Scientist: The target is the flagellar secretion chaperone FliS from Comamonadaceae: MYTPPSARVSAAYRQVDLSSQVMSASPHGLISLLFTELRTCLVGARDAVARKDVTAKVRLIGKASRLLDEGLIAGLDMRAGGALAENLHSLYSYCLVRLTQANAQNDAAVIDEVLKVLQPVMDGWTEIGNQART

The starting antibody Fv, numbered sequentially along each chain, is: VH: EVQLVESGGGLVQPGKSLKLSCEASGFTFSIYFMHWVRQAPGRGLESVAYIKSDGSKIKYADAVKGRFTVSRDNAKNLLFLQMNILKSEDTAMYYCARSPLLKLYWGQGTMVTVSS VL: DIQMTQSPSSLPASLGDRVTINCQASQDVGKYLNWYQQKPGKAPKLLIYYAKKLADGVPSRFSGSGSGRDSSFTISSLESEDIGSYYCQQSDEPPYTFGPGTKLEIK

In silico complex, binder last:
Amino acid sequence: MYTPPSARVSAAYRQVDLSSQVMSASPHGLISLLFTELRTCLVGARDAVARKDVTAKVRLIGKASRLLDEGLIAGLDMRAGGALAENLHSLYSYCLVRLTQANAQNDAAVIDEVLKVLQPVMDGWTEIGNQART
Amino acid sequence: EVQLVESGGGLVQPGKSLKLSCEASGFTFSIYFMHWVRQAPGRGLESVAYIKSDGSKIKYADAVKGRFTVSRDNAKNLLFLQMNILKSEDTAMYYCARSPLLKLYWGQGTMVTVSS
Amino acid sequence: DIQMTQSPSSLPASLGDRVTINCQASQDVGKYLNWYQQKPGKAPKLLIYYAKKLADGVPSRFSGSGSGRDSSFTISSLESEDIGSYYCQQSDEPPYTFGPGTKLEIK
Repeated sequence: MYTPPSARVSAAYRQVDLSSQVMSASPHGLISLLFTELRTCLVGARDAVARKDVTAKVRLIGKASRLLDEGLIAGLDMRAGGALAENLHSLYSYCLVRLTQANAQNDAAVIDEVLKVLQPVMDGWTEIGNQART
Repeated sequence: EVQLVESGGGLVQPGKSLKLSCEASGFTFSIYFMHWVRQAPGRGLESVAYIKSDGSKIKYADAVKGRFTVSRDNAKNLLFLQMNILKSEDTAMYYCARSPLLKLYWGQGTMVTVSS
Repeated sequence: DIQMTQSPSSLPASLGDRVTINCQASQDVGKYLNWYQQKPGKAPKLLIYYAKKLADGVPSRFSGSGSGRDSSFTISSLESEDIGSYYCQQSDEPPYTFGPGTKLEIK
């Protein structure tokens, strides 16, 4: 019996939406920047895979992985954030595994999945920033 | 509050060893990549070592490869730098620090002097 | 490793001057470039990240610009508390290397 990746992603997605307001030890502007850069790298990597530019693919996937791991995971407040921070950590870790697979397999659809999984987190983070300004 | 407190510095003779520690508090140490950075008196900042949050990926500056070992104990919130075969050019203030992409926090440093 | 250079290495300036420090990387680092201030006897303090974003609590007289291989740091009107050394650092690829520094002195 095959469990589709989208089922795991949907469960993580709901928990990420609940977590985004509480889970950052970093300024909102820095996390927003990391998300913007992450999206840019992922889109660029998908395009590099499609055009078979191996050098660009490797560079952009590598940067995306560092933004996730060294940036976003390290920005989590695991002490104060409880189960919600743990769920974001699991989501970001899932994305890291998928990006390693996309790189090894030259699979642009896997990069698309990572973009889709992360979009609700990025949207929720933007909404928190808009609310703080109002 | 985030704190990084380095210790273990001191005066040591060339060829000897010294182990530095950095105690972290106020954040979840186990998910942060950590750095050692040094500054010789009157000189600039120099990266020494870089270690992934789980310890599985490590990078060293060329000047210290084979002589220095970075490690971490995530259960105790400690970062270490084992310095072997010390040379006079290793004389510096040694800082531990968190990732430069996030708001960096630097410790106060611990001074290592390698002198006869 | 990405090599970083800075110019000038020493910069005497008068209060109220506009001061510019340049930084060059051995490869394209995009906007992944930080600027630090270090006062004598103190740990470095982050001033600018992502080439031009001000760190929290940093006065608006400090600014950064540039991308790729070439970046600059500017103090629009020098104040006496700005004495110290200034370092660029690339944050694109580990190890995250520093420039050699610029010592800023008041004439």

Colleague: Every structure and binding outcome here is computed rather than measured.

Scientist: The first candidate is H:F33L/H:L101V/L:Y49L, with H: and L: marking the antibody's heavy and light chains and target residues left unprefixed. H:Phe33 rests on Asp69 and Glu70, H:Leu101 grazes Leu30, and framework residue L:Tyr49 covers Leu30 and Leu33. What happens?

Colleague: Predicted affinity is far lower, and no reliable binding arrangement emerges. Smaller side chains may leave gaps against the target's helices, but no single mutation can be blamed. The starting design remains the current lead.

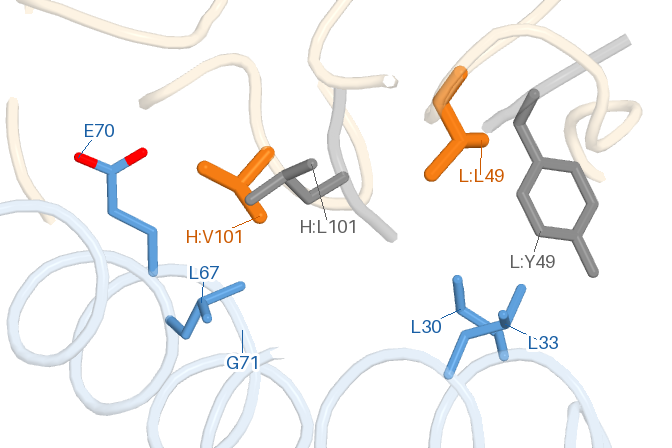
H:L101V/L:Y49L near Leu30, Leu33 and Glu70, with old side chains gray, new ones orange and target residues blue. Each close-up shows one of several predicted models, with close polar atoms joined by dashes; the description keeps to bonds found in a majority of the models.

Scientist: What about H:I31V/L:Y50D? In CDR-H1, H:Ile31 nestles among Ile73, Ala74, Leu76 and Met78. In CDR-L2, L:Tyr50 lies against Leu33 and hydrogen-bonds to Glu37.

Colleague: The pair is predicted to impair binding severely, leaving the placement uncertain. Aspartate probably repels Glu37, and valine offers the hydrophobic patch less surface.

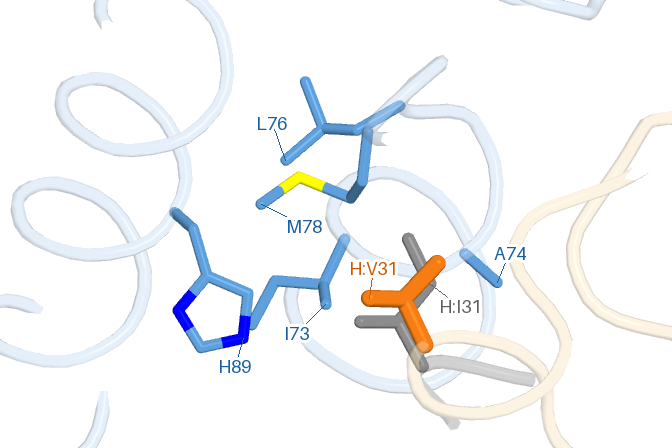
H:I31V with target Ile73, Ala74, Leu76 and Met78.

Scientist: Next is H:F33A/H:Y50M. H:Phe33 in CDR-H1 contacts Asp69 and Glu70, while H:Tyr50 in CDR-H2 leans on Glu70 and hydrogen-bonds to it.

Colleague: Predicted affinity is much lower, with no dependable complex to inspect. Methionine cannot replace the tyrosine's hydroxyl, a plausible cost, though the two mutations aren't separated here.

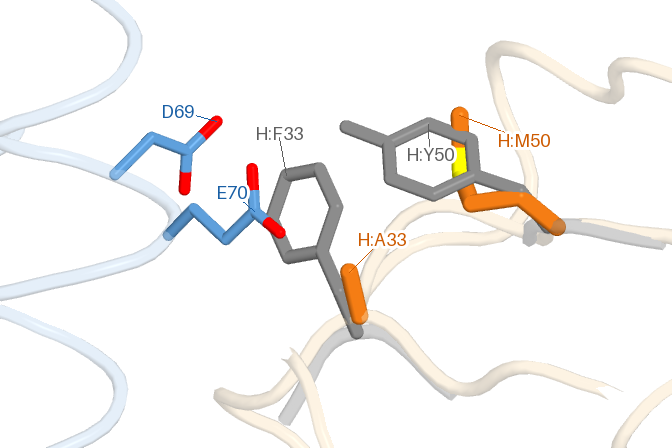
H:F33A/H:Y50M beside target Asp69 and Glu70.

Scientist: And H:L102Y/L:Y50G? H:Leu102 in CDR-H3 touches Leu30, Gly71 and Ala74, and L:Tyr50 spans Leu33 and Glu37.

Colleague: This is predicted to impair binding greatly, and the antibody has no convincing position. Glycine removes both the ring and the hydrogen-bond donor, which may be enough to explain it, whatever the new tyrosine does.

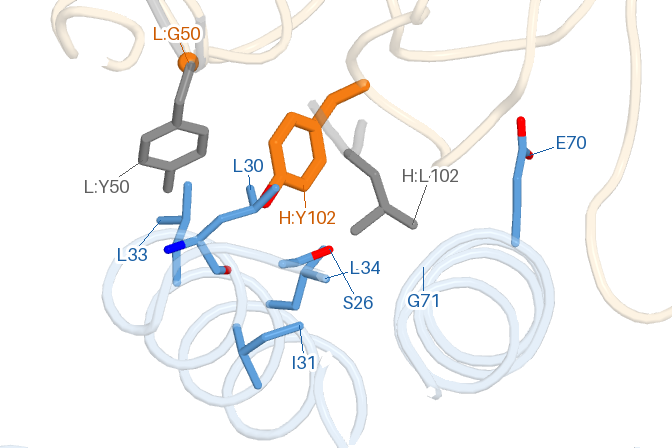
H:L102Y/L:Y50G with target Leu30, Leu33, Leu34 and Gly71.

Scientist: How does H:K103R/L:Y96G fare? H:Lys103 in CDR-H3 has no consistent target partner. L:Tyr96 in CDR-L3 sits against Glu70 and hydrogen-bonds to it.

Colleague: Predicted affinity is lower. The antibody shifts, with H:Arg103 reaching Leu30, H:Leu101 meeting Leu67 and L:Lys53 meeting Leu33. However, L:Gly96 makes no lasting contact, and L:Asp92 loses its backbone hydrogen bond to Lys63. The added packing apparently cannot make up for the lost polar interactions.

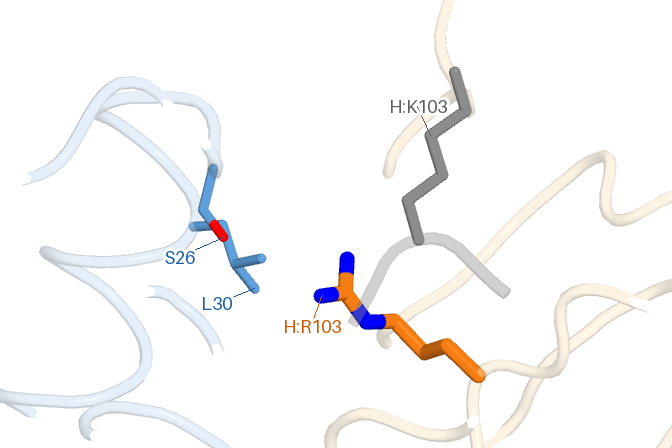
H:K103R near target Ser26 and Leu30.

Scientist: Consider H:Y32P/L:Y50E/L:S91V. H:Tyr32 in CDR-H1 rests on Ala74 and hydrogen-bonds to its backbone, L:Tyr50 bonds to Glu37, and L:Ser91 in CDR-L3 brushes Lys63.

Colleague: Predicted affinity is far lower, without a trustworthy bound structure. Glutamate would face another carboxylate at Glu37, and proline may distort CDR-H1.

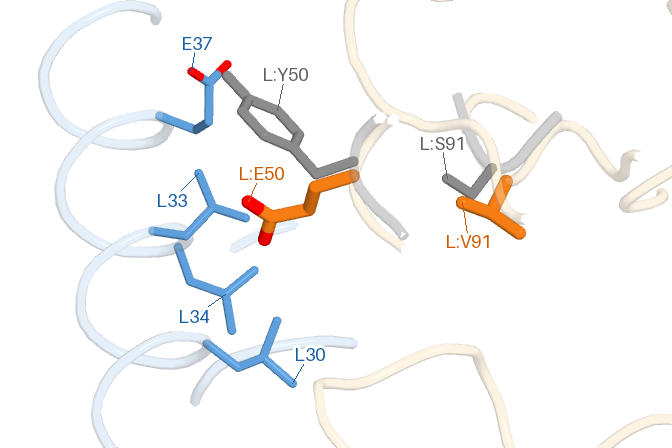
L:Y50E/L:S91V with target Leu30, Leu33, Leu34 and Glu37.

Scientist: What does H:Y32S/L:Y96W do? These tyrosines hydrogen-bond to the Ala74 backbone and to Glu70, respectively.

Colleague: It is predicted to impair binding. Both replacements only skim those partners. As the antibody moves, L:Lys53 gains contact with Leu33, but H:Tyr50 stops packing against Glu70 and L:Asp92 loses its backbone bond to Lys63. An aromatic ring alone seems insufficient beside Glu70, perhaps because tryptophan holds its donor in a different place.

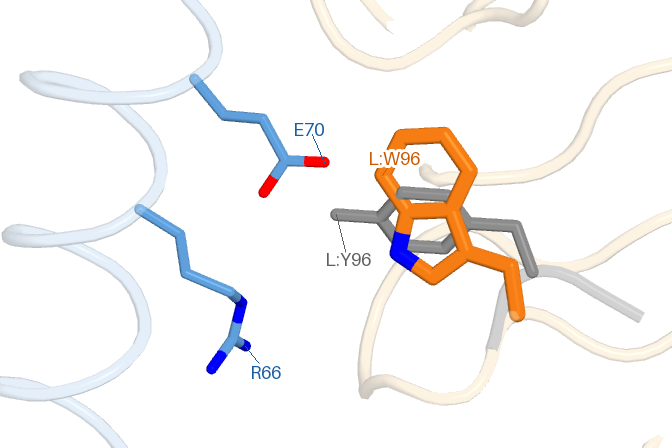
L:Y96W beside target Arg66 and Glu70.

Scientist: Then comes H:I31L/H:L102K. H:Ile31 fits the patch around Ile73 and Met78, and H:Leu102 lies on Leu30, Gly71 and Ala74.

Colleague: Predicted affinity is much lower, and the docking is unresolved. Lysine brings a charge to a nonpolar surface, which is probably costly. Leucine's different branching could also matter.

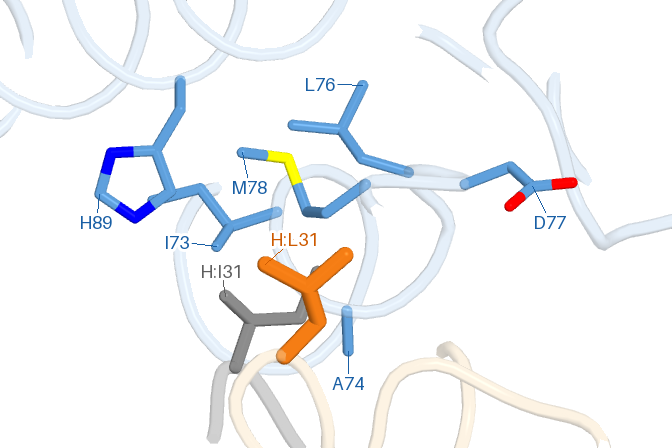
H:I31L among target Ile73, Ala74, Leu76, Met78 and His89.

Scientist: What of H:F33L/H:P100L/L:Y32N? H:Phe33 covers Asp69 and Glu70, and H:Pro100 in CDR-H3 just reaches Glu70. L:Tyr32 in CDR-L1 contacts Lys63 and hydrogen-bonds to Glu37.

Colleague: Together they are predicted to impair binding sharply, with no credible arrangement. Asparagine is probably too short to span Glu37 and Lys63, and replacing proline may loosen CDR-H3.

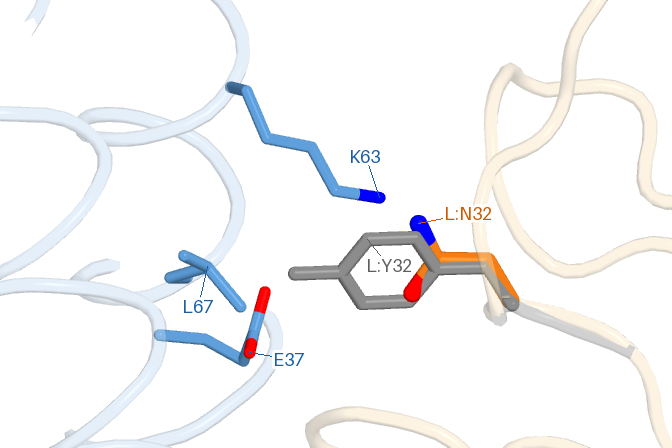
L:Y32N with target Glu37, Lys63 and Leu67.

Scientist: And H:S53N/H:S99V? H:Ser53 in CDR-H2 lightly touches Asp69, as H:Ser99 in CDR-H3 does Glu70.

Colleague: Predicted affinity is far lower, and no clear binding mode appears. Those faint contacts don't explain such a loss, though larger side chains might crowd the loops.

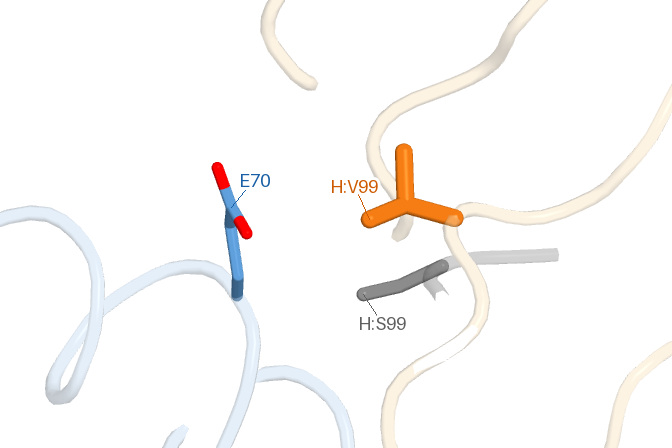
H:S99V beside target Glu70.

Scientist: Next is H:Y32D/H:F33H/L:Y32I. H:Tyr32 holds Ala74, H:Phe33 meets Asp69 and Glu70, and L:Tyr32 contacts Glu37 and Lys63.

Colleague: This candidate is predicted to impair binding, so the starting design is still the current lead. In a shifted complex, H:His33 hydrogen-bonds to Asp69's side chain and backbone, and some packing appears elsewhere. But H:Asp32 hardly reaches Ala74, L:Ile32 only grazes Leu67, L:Tyr50 lets go of Glu37, and L:Asp92 loses its backbone bond to Lys63. Releasing Glu37 and Ala74 plausibly outweighs the gains.

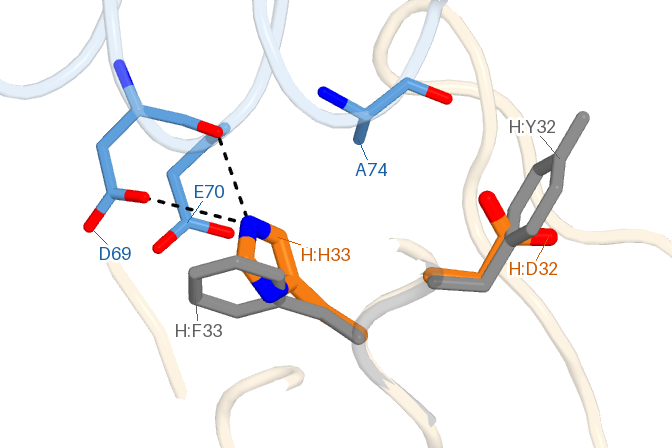
H:Y32D/H:F33H with target Asp69, Glu70 and Ala74.

Scientist: What about H:F33A/H:K52A? H:Phe33 rests on Asp69 and Glu70, and H:Lys52 in CDR-H2 forms a salt bridge with Asp69.

Colleague: Predicted affinity is higher, and this becomes the current lead. Both alanines make only glancing contact, but the antibody resettles. H:Ser53 now hydrogen-bonds to Asp69 through its own backbone and side chain, and H:Ile31 reaches His89. Removing bulk seems to allow a fit worth more than the salt bridge. H:F33A also appears in the unfavorable pairing with H:Y50M, so the accompanying mutation matters.

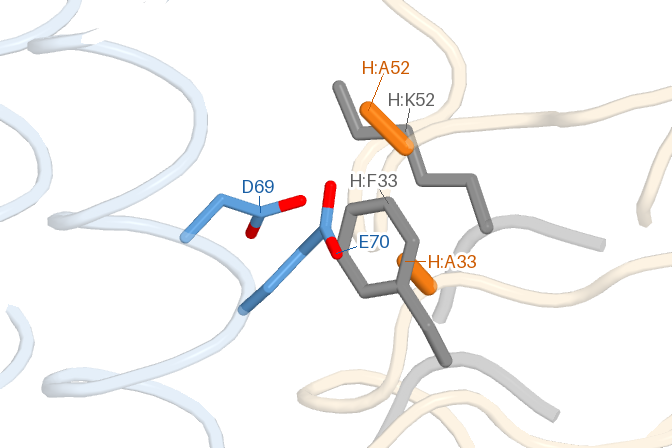
H:F33A/H:K52A beside target Asp69 and Glu70.

Scientist: On that background, what does H:T28D/H:A52Q/H:L102F do? H:Thr28 in CDR-H1 contacts Met78, H:Ala52 brushes Asp69, and H:Leu102 sits on Leu30.

Colleague: It is predicted to improve binding, and all three mutations enter the current lead. H:Phe102 covers Leu34 as well as Leu30, H:Gln52 settles against Asp69, and H:Leu101 gains contact with Glu70, while H:Asp28 largely leaves Met78. A broad nonpolar ring should suit those leucines, and glutamine may refill space beside Asp69, but neither effect is isolated.

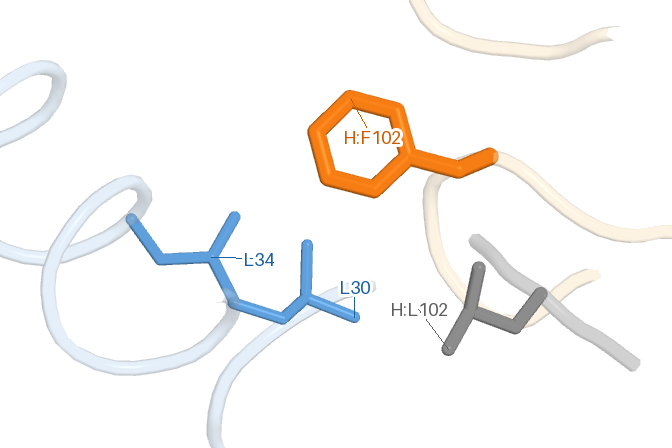
H:L102F with target Leu30 and Leu34.

Scientist: How about H:D28Y/H:F102V/L:D92Q? H:Asp28 skims Met78, and H:Phe102 covers Leu30 and Leu34. L:Asp92 in CDR-L3 forms a salt bridge with Lys63, and its backbone hydrogen-bonds to Arg66.

Colleague: Predicted affinity is far lower than the current lead's, with no reliable placement, so none is kept. Glutamine gives up the charge that pairs with Lys63, and valine probably cannot span the leucines.

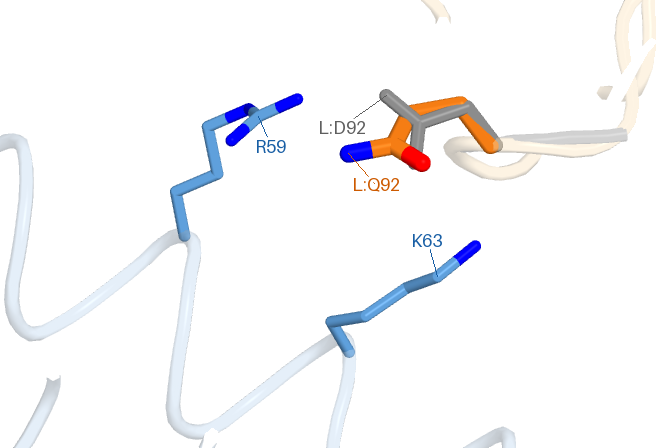
L:D92Q near target Arg59 and Lys63.

Scientist: Which design is best overall?

Colleague: The one carrying H:T28D/H:F33A/H:K52Q/H:L102F, with a confidently modelled interface and far higher predicted affinity than the start: VH: EVQLVESGGGLVQPGKSLKLSCEASGFDFSIYAMHWVRQAPGRGLESVAYIQSDGSKIKYADAVKGRFTVSRDNAKNLLFLQMNILKSEDTAMYYCARSPLFKLYWGQGTMVTVSS VL: DIQMTQSPSSLPASLGDRVTINCQASQDVGKYLNWYQQKPGKAPKLLIYYAKKLADGVPSRFSGSGSGRDSSFTISSLESEDIGSYYCQQSDEPPYTFGPGTKLEIK

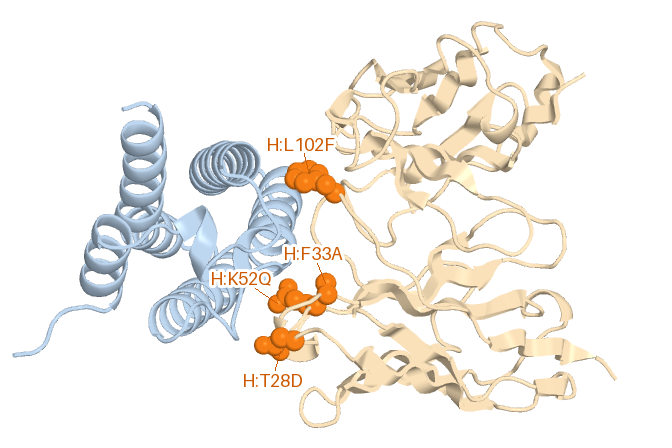
The whole final complex, with the target pale blue, the binder pale orange and side chains that differ from the start as orange spheres.

Scientist: So what does this target want from a binder?

Colleague: The predictions favor tyrosines that hydrogen-bond to its glutamates: H:Tyr50 and L:Tyr96 at Glu70, and L:Tyr32 and L:Tyr50 at Glu37. They also favor acidic L:Asp92 facing Lys63. Nonpolar surfaces suit hydrophobic or aromatic partners, with H:Phe102 on Leu30 and Leu34, H:Leu101 on Leu34 and Leu67, H:Ile31 on Ile73 and Met78, and H:Tyr32 on Ala74. Around Asp69, the favored combination is small H:Ala33, neutral H:Gln52 and hydrogen-bonding H:Ser53.

Because every candidate combines mutations, advice on single positions remains an inference. Still, the predictions argue against replacing those tyrosines, putting acids beside Glu37, using a charged or small residue in place of H:Phe102, or enlarging H:Ser53 and H:Ser99 together.